# Side-chain changes in a nanobody directed at a Streptomyces anti-sigma factor

The starting design is a 123-residue nanobody (VHH) that finds no well-defined position on its target, an anti-sigma factor from *Streptomyces*. Every complex described here is modeled, and every binding outcome is a prediction rather than a measurement.

Target sequence: MTEKNAQADAQSHVQHPTDEIRFVATGALPWEDVGPGVTVRTLPATPHNEAWIVRWAPGARWPGVDIHGGEERYYVLSGSLVDEGRLHREGDYVVLDKGTSHSPYSDTGATLLVTSTLV

Starting design: QVQLVESGGGLVQAGGSLRLSCAASGRTFSLGSMGWFRQAPGKERESVAAINLIDGSTHYADSVKGRFTISRDNSKNTVYLQMNSLKPEDTAVYYCAADRFPLATSERTFRYWGQGTQVTVSS

Backbone model:
């Protein structure tokens, strides 16, 4: 058992076994900078998964290479993102295997749901 | 998973120096940033310094600028906090933190945390 659960447990004060369901109003979460023109809302993590809402400002480009420590998936909630030469638009879903790397950018801006599996 | 272990804390006279170290292990190749936070008794934990592991740029709290320096070794698995001209108000538990995102600076963004090391500055 890893200590990652301590961070999740600190954000959800479990009173009973049935309190292990966590409800998140994502619109109330703060935006925080994570790259040039890239901000996130950090969603609660579990021992096996982490997740974010990721917002790309128009013209934002990841500086260098983003390398994935686990399997990553994203869904385009709005806008568009160019990733490895392909344009992804609202409704598109991308699976990135563990150990892959990419240098995405958005001309138009984009908002994504991103999840990462911790193995 | 990434594990962080701090070392180098201790008791020092005002005006003195300490160097803290934080060793990262596990899936460290996915890290984009590391930093130092501190928490004095009865206070909220606050950012002290951070380093972008991609481009090497650094950020410091105003209260430590010119006195503290964050740096990293060639492997990017270890970061240091050189603390010079220490003051009694620098007394705190110092925590190492790390995240995949290179511009992470806030406590809410950092994913991985060490156990902390005590720094006590006597007058």
């Amino acid at each position: 058992m890893t200590e990652k659960n301590a961070q999740a447990d600190a954000q959800s004060h479990v009173q009973h076994p049935t309190d292990e369901i966590r409800f998140v109003a994502t619109g109330a979460l703060p935006w925080e900078d994570v790259g040039p023109g890239v901000t996130v809302r950090t969603l609660p993590a579990t021992p096996h998964n982490e997740a974010w809402i990721v917002r790309w400002a128009p013209g934002a480009r990841w500086p260098g290479v983003d390398i994935h420590g686990g399997e990553e998936r994203y869904y385009v909630l709005s806008g568009s993102l160019v990733d490895e030469g392909r344009l992804h638009r609202e409704g598109d879903y991308v699976v990135l295997d563990k150990g892959t790397s990419h240098s995405p950018y958005s001309d138009t801006g984009a908002t994504l749901l991103v999840t990462s599996t911790l193995v | 998973q990434v594990q962080l272990v701090e070392s180098g804390g201790g008791l020092v006279q005002a005006g003195g120096s300490l160097r803290l170290s934080c060793a990262a292990s596990g899936r460290t190749f996915s890290l984009g940033s590391m930093g130092w936070f501190r928490q004095a008794p009865g206070k909220e934990r606050e950012s002290v310094a951070a380093i972008n592991l991609i481009d090497g740029s650094t950020h410091y709290a105003d209260s430590v600028k010119g006195r503290f320096t964050i740096s990293r070794d060639n492997s990017k698995n270890t970061v240091y906090l050189q603390m010079n001209s220490l003051k009694p108000e620098d007394t705190a538990v110092y925590y190492c933190a790390a995240d995949r995102f290179p511009l992470a600076t806030s406590e809410r963004t950092f994913r991985y945390w060490g156990q902390g090391t005590q720094v006590t500055v006597s007058s």

Residues are numbered sequentially along each chain, not by an antibody scheme. All changes are in the binder, and each candidate is built from, and compared with, the best design so far.

## 1. F29L and S106G

With F29L in CDR1 and S106G in CDR3, predicted affinity is essentially unchanged. Neither this candidate nor the starting design can be placed reliably on the target, so there are no contacts to interpret. The starting design is retained.

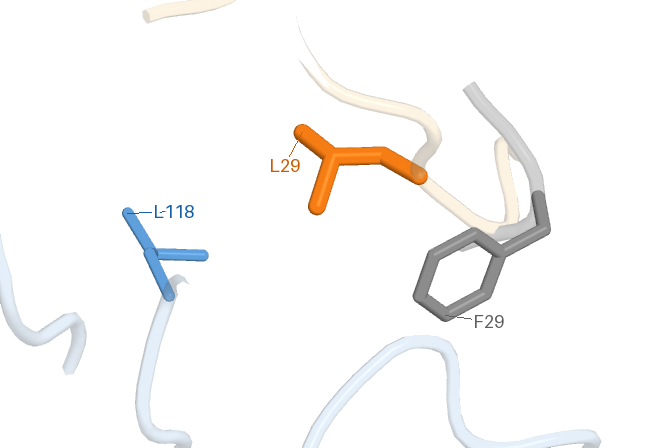
F29L near target L118, with the old binder laid onto the new pose, the old side chain in gray, the new one in orange and the target in blue. Here and below, any dashes link polar atoms that lie close in one sampled model; the description keeps to bonds found in a majority of the models.

## 2. F29R and I54K

Pairing F29R with I54K in CDR2 increases predicted affinity. The binder now adopts a defined pose, in which K54 hydrogen-bonds to the backbone of target V65 and R29 grazes target I67. Both changes replace a hydrophobic side chain with a long, basic one, and their contributions cannot be separated. Both are carried forward.

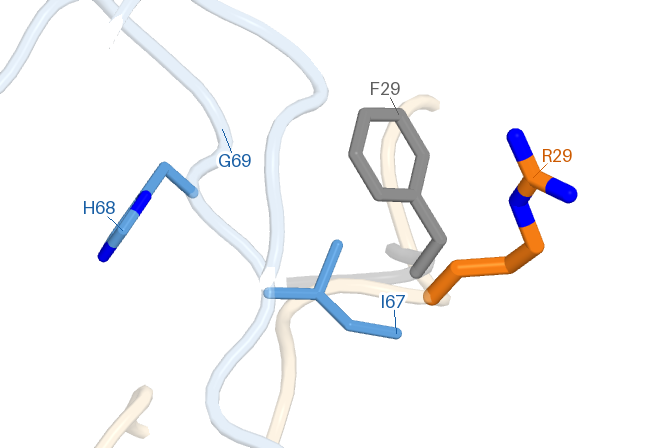
F29R beside target I67, H68 and G69.

## 3. S30D, F101Y and R111S

Combining S30D in CDR1 with F101Y and R111S in CDR3 brings a large predicted loss. Beforehand, S30 lightly touches target I67 and G69, F101 rests against target V34, V40, W52 and W62, and R111 forms a salt bridge with target E50. Afterward, the pose is uncertain. A hydroxyl added to a hydrophobic site or the missing charge pair could be responsible, and the candidate is discarded.

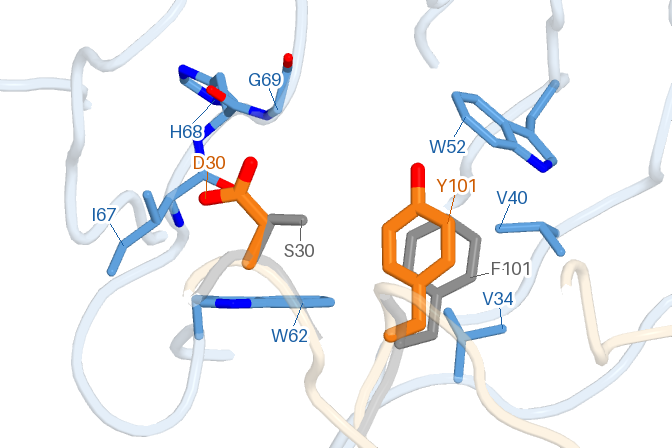
F101Y and S30D laid onto the earlier design's pose, with target V34, W52, W62, I67 and G69.

## 4. S106K and R111S

Predicted affinity decreases when S106K accompanies R111S. In the best design so far, S106 hydrogen-bonds to target E32 and R111 pairs with target E50, whereas the candidate has no dependable placement. A lysine might be expected to suit the nearby glutamate, but any such attraction appears insufficient to offset what is removed. Neither change is kept.

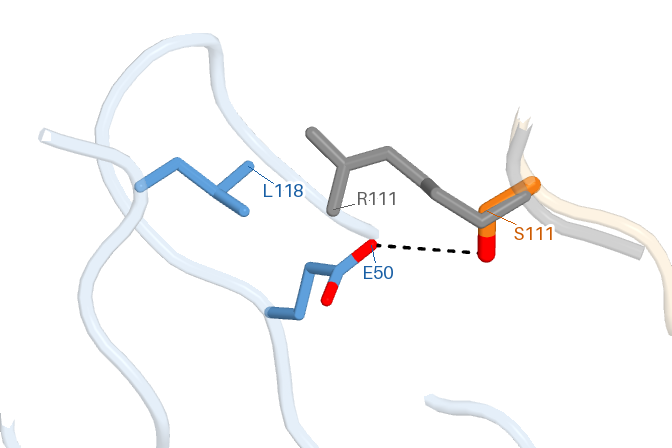
R111S with target E50 and L118.

## 5. K54Y

The single change K54Y produces a large predicted gain. Like the lysine, Y54 hydrogen-bonds to the backbone of target V65, but it also hydrogen-bonds to target W62 and lies against W62, P63 and G64. Tyrosine probably suits this target loop because it combines a flat packing surface with a polar group. Here the gain belongs to one change, which is carried forward.

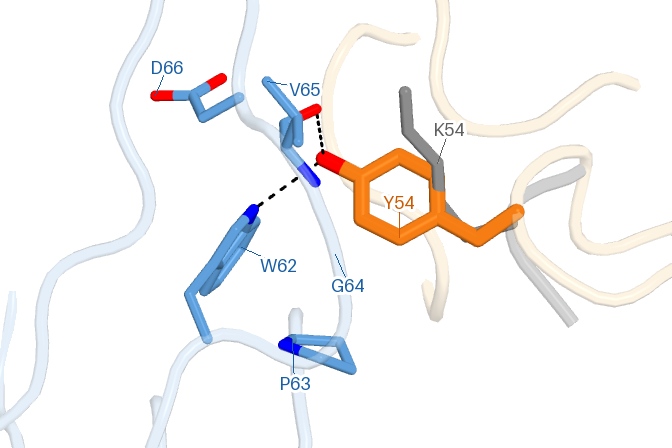
K54Y against target residues W62 to D66.

## 6. R27D, Y54I and A104Y

Together, R27D in CDR1, Y54I and A104Y in CDR3 give a predicted loss. R27 hydrogen-bonds to the backbone of target G69 and packs against G69 and the like-charged K98, while D27 instead forms a salt bridge with K98. However, I54 retains only a glancing contact with target P63, and Y104, like the alanine, merely brushes target D33.

The pose also shifts: binder P102 gains packing against target V34, but S106 loses its hydrogen bond to target E32 and R108 its packing against target P30. Removing Y54 plausibly outweighs the improved charge pairing, and the candidate is set aside.

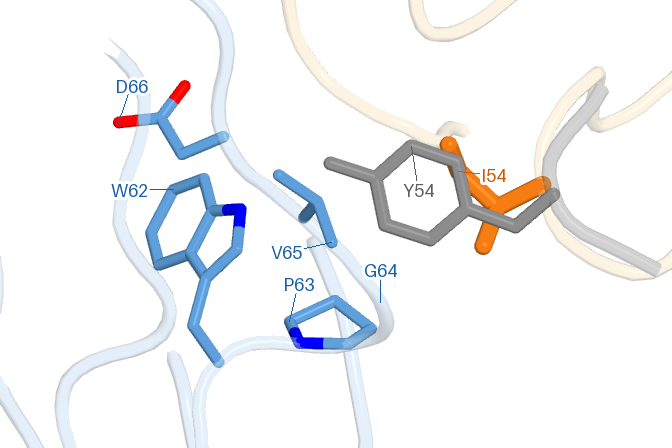
Y54I alongside target residues W62 to D66.

## 7. R27F, F101L and L103Y

Predicted affinity decreases sharply with R27F, F101L and L103Y, and the pose becomes unreliable. Besides R27 and F101, this alters L103, a CDR3 residue that shares a backbone-to-backbone hydrogen bond with target V34 and packs along V34, G35 and P36. A smaller side chain at 101 and a bulkier one at 103 may fit this hydrophobic surface poorly, although neither is tested alone. Nothing is retained.

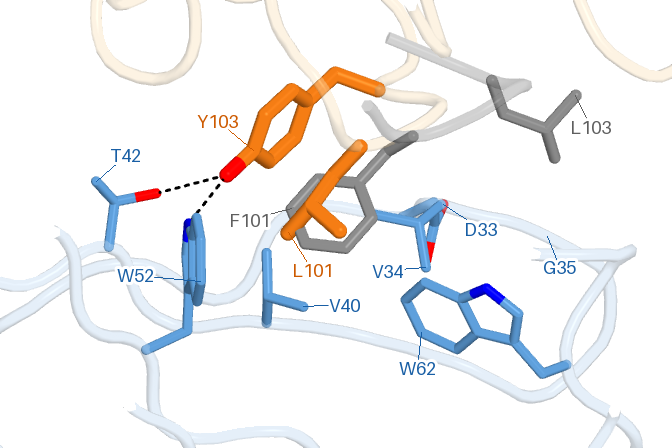
L103Y and F101L with target V34, G35, V40, W52 and W62.

## 8. S30I

On its own, S30I decreases predicted affinity. The serine makes marginal contact with target I67, H68 and G69, whereas the isoleucine packs against I67. That exchange looks reasonable, so the contacts do not explain the loss. The best design so far keeps its serine.

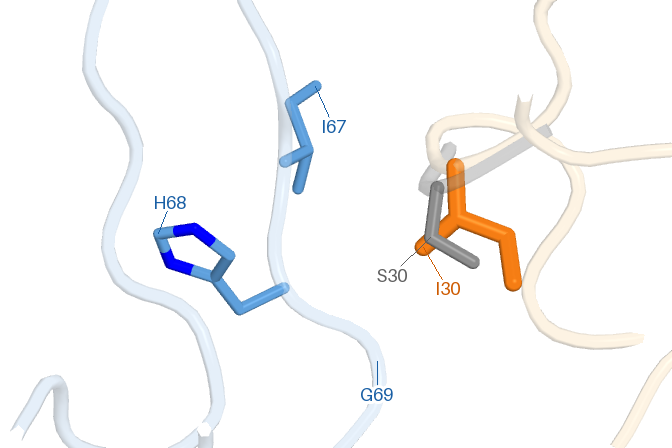
S30I next to target I67, H68 and G69.

## 9. S30V, R108Y and T109D

The candidate carrying S30V and the CDR3 changes R108Y and T109D shows a large predicted loss. Originally, S30 skims target I67 to G69, R108 packs against target P30 and E32 and forms a salt bridge with the latter, and T109 also rests on E32. No clear pose survives. Removing a positive charge and adding a negative one beside this glutamate probably turns attraction into repulsion. All three changes are dropped.

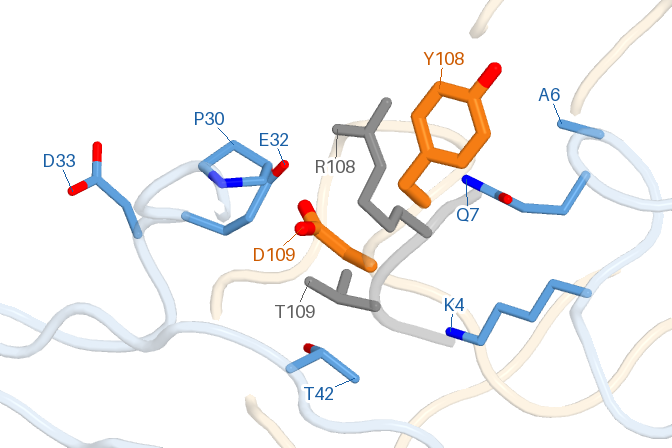
R108Y and T109D with target residues including P30, E32, D33 and T42.

## 10. T105R and T109L

Two CDR3 changes, T105R and T109L, yield a predicted gain. L109 keeps the threonine's packing against target E32 and extends to V34, although binder R108 no longer packs against target P30. Position 105 has no consistent target contact as either threonine or arginine. The longer hydrophobic side chain at 109 is therefore the likelier contributor, though it is not isolated. Both changes are carried forward.

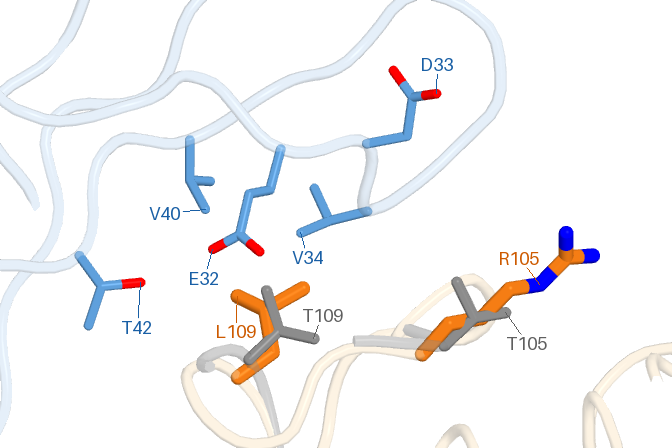
T109L and T105R with target E32, D33, V34, V40 and T42.

## 11. R29D, S30I and D99G

Predicted affinity increases with R29D, S30I and the CDR3 change D99G. Light CDR1 contacts become firmer, with D29 packing against target I67 and I30 against I67 and G69, while R27 loses its packing against target K98. Position 99 has no stable target contact before or after.

Since S30I alone gives a predicted loss in candidate 8, either its effect depends on its surroundings or the other changes outweigh it. Glycine might let CDR3 settle differently, but the contacts do not establish this. All three changes are kept.

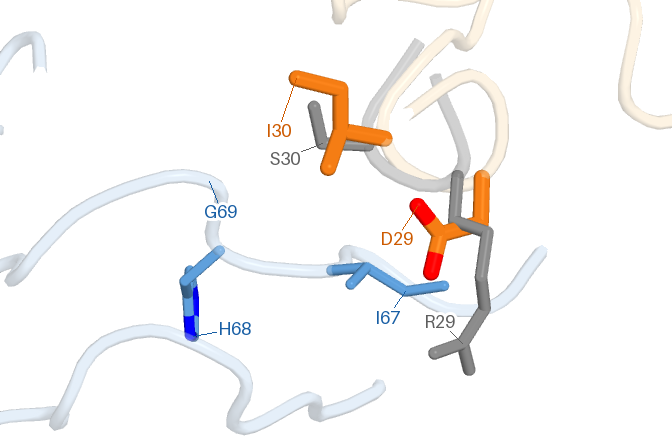
S30I and R29D beside target I67, H68 and G69.

## 12. E107K

The CDR3 change E107K leaves predicted affinity about the same. Neither glutamate nor lysine engages the target consistently, which probably explains why a full charge reversal matters so little. The best design so far retains E107.

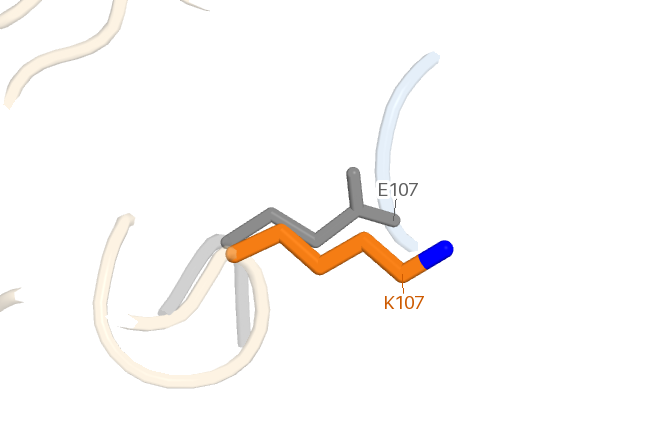
E107K, with no target residue close enough to be drawn.

## 13. P102S and L103M

Introducing P102S and L103M causes a large predicted loss. M103 preserves the leucine's backbone hydrogen bond and its packing along target V34 to P36. By contrast, P102 packs against target V34 and W62, whereas S102 only grazes V34 and P63. Binder Y54 also loses both its hydrogen bond and its packing with target W62, although F101 gains contact with target V40. The rigid proline may help organize both loops around W62. The candidate is rejected.

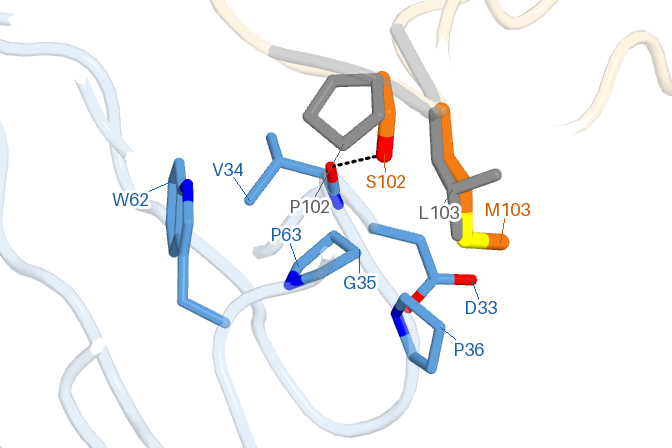
L103M and P102S with target D33 to P36, W62 and P63.

## 14. Y54R, P102L and L109V

With Y54R, P102L and L109V, predicted affinity decreases steeply. R54 only skims target P63 to V65, lacking the tyrosine's hydrogen bonds, and binder F101 loses its packing against target W62. L102 still meets target W62, but trades packing on V34 for packing on P63 and a backbone hydrogen bond with V34. V109 keeps the leucine's partners. As in candidate 6, losing Y54 is the most plausible cause, and no change is adopted.

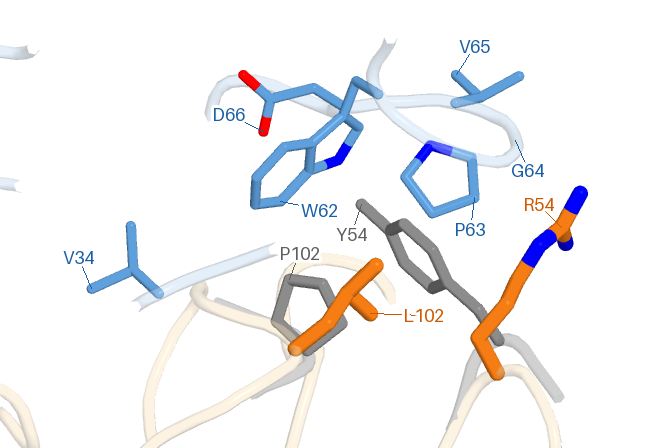
Y54R and P102L with target V34 and W62 to D66.

## 15. R100L, F101Y and F110L

The CDR3 changes R100L, F101Y and F110L result in a large predicted loss. R100 packs against target W52 and forms salt bridges with target D66 and E72, none of which L100 maintains. Y101 still meets target V34 and W62 but loses W52, while position 110 has no persistent target contact in either form. The lost charge pairs and W52 packing probably account for the result, and the candidate is not kept.

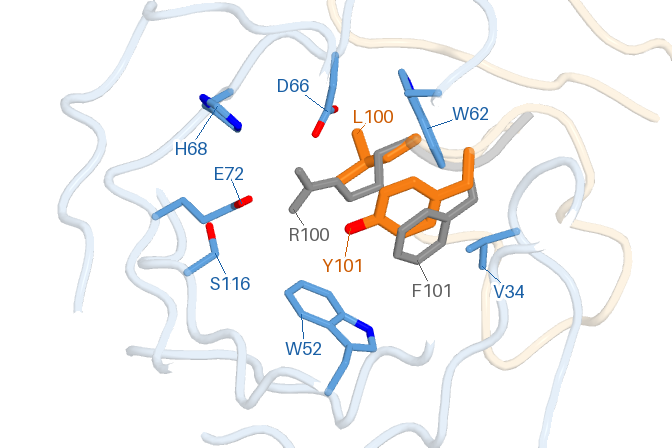
F101Y and R100L with target V34, W52, W62, D66 and E72.

## The resulting design and the target's preferences

Candidate 11 is the best design overall. It differs from the start by F29D, S30I, I54Y, D99G, T105R and T109L, with a large predicted gain in affinity and a confidently modeled interface.

Final design: QVQLVESGGGLVQAGGSLRLSCAASGRTDILGSMGWFRQAPGKERESVAAINLYDGSTHYADSVKGRFTISRDNSKNTVYLQMNSLKPEDTAVYYCAAGRFPLARSERLFRYWGQGTQVTVSS

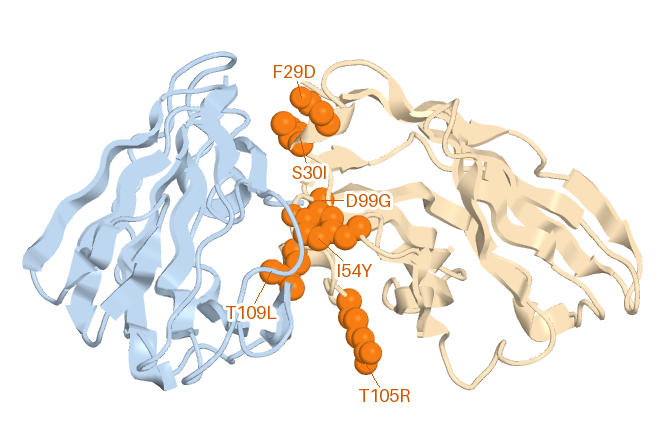
The final complex, with the target in pale blue, the binder in pale orange and side chains that differ from the start as orange spheres.

The predictions favor a binder whose CDR2 and CDR3 converge on the target's hydrophobic surface around V34, W52 and W62. The clearest preference is for tyrosine at binder position 54, which both packs and hydrogen-bonds along target W62 to V65. Evidence from combined changes supports phenylalanine at 101, proline at 102, and leucine at 103 and 109, with the backbone of 103 paired to target V34.

Around this center, the models favor polar partners for the target's acidic residues: binder R100 for D66 and E72, and binder S106 and R108 for E32. Binder D29 and I30 cover target I67, although they are supported only in combination with G99. Binder R111, which ends up against target L118, also seems worth keeping.

The predictions argue against replacing Y54, substituting F101 or P102, removing the arginines at 100, 108 or 111, or placing an acidic side chain beside target E32. Most of these cautions rest on changes made together, so they are less certain than the preference for Y54.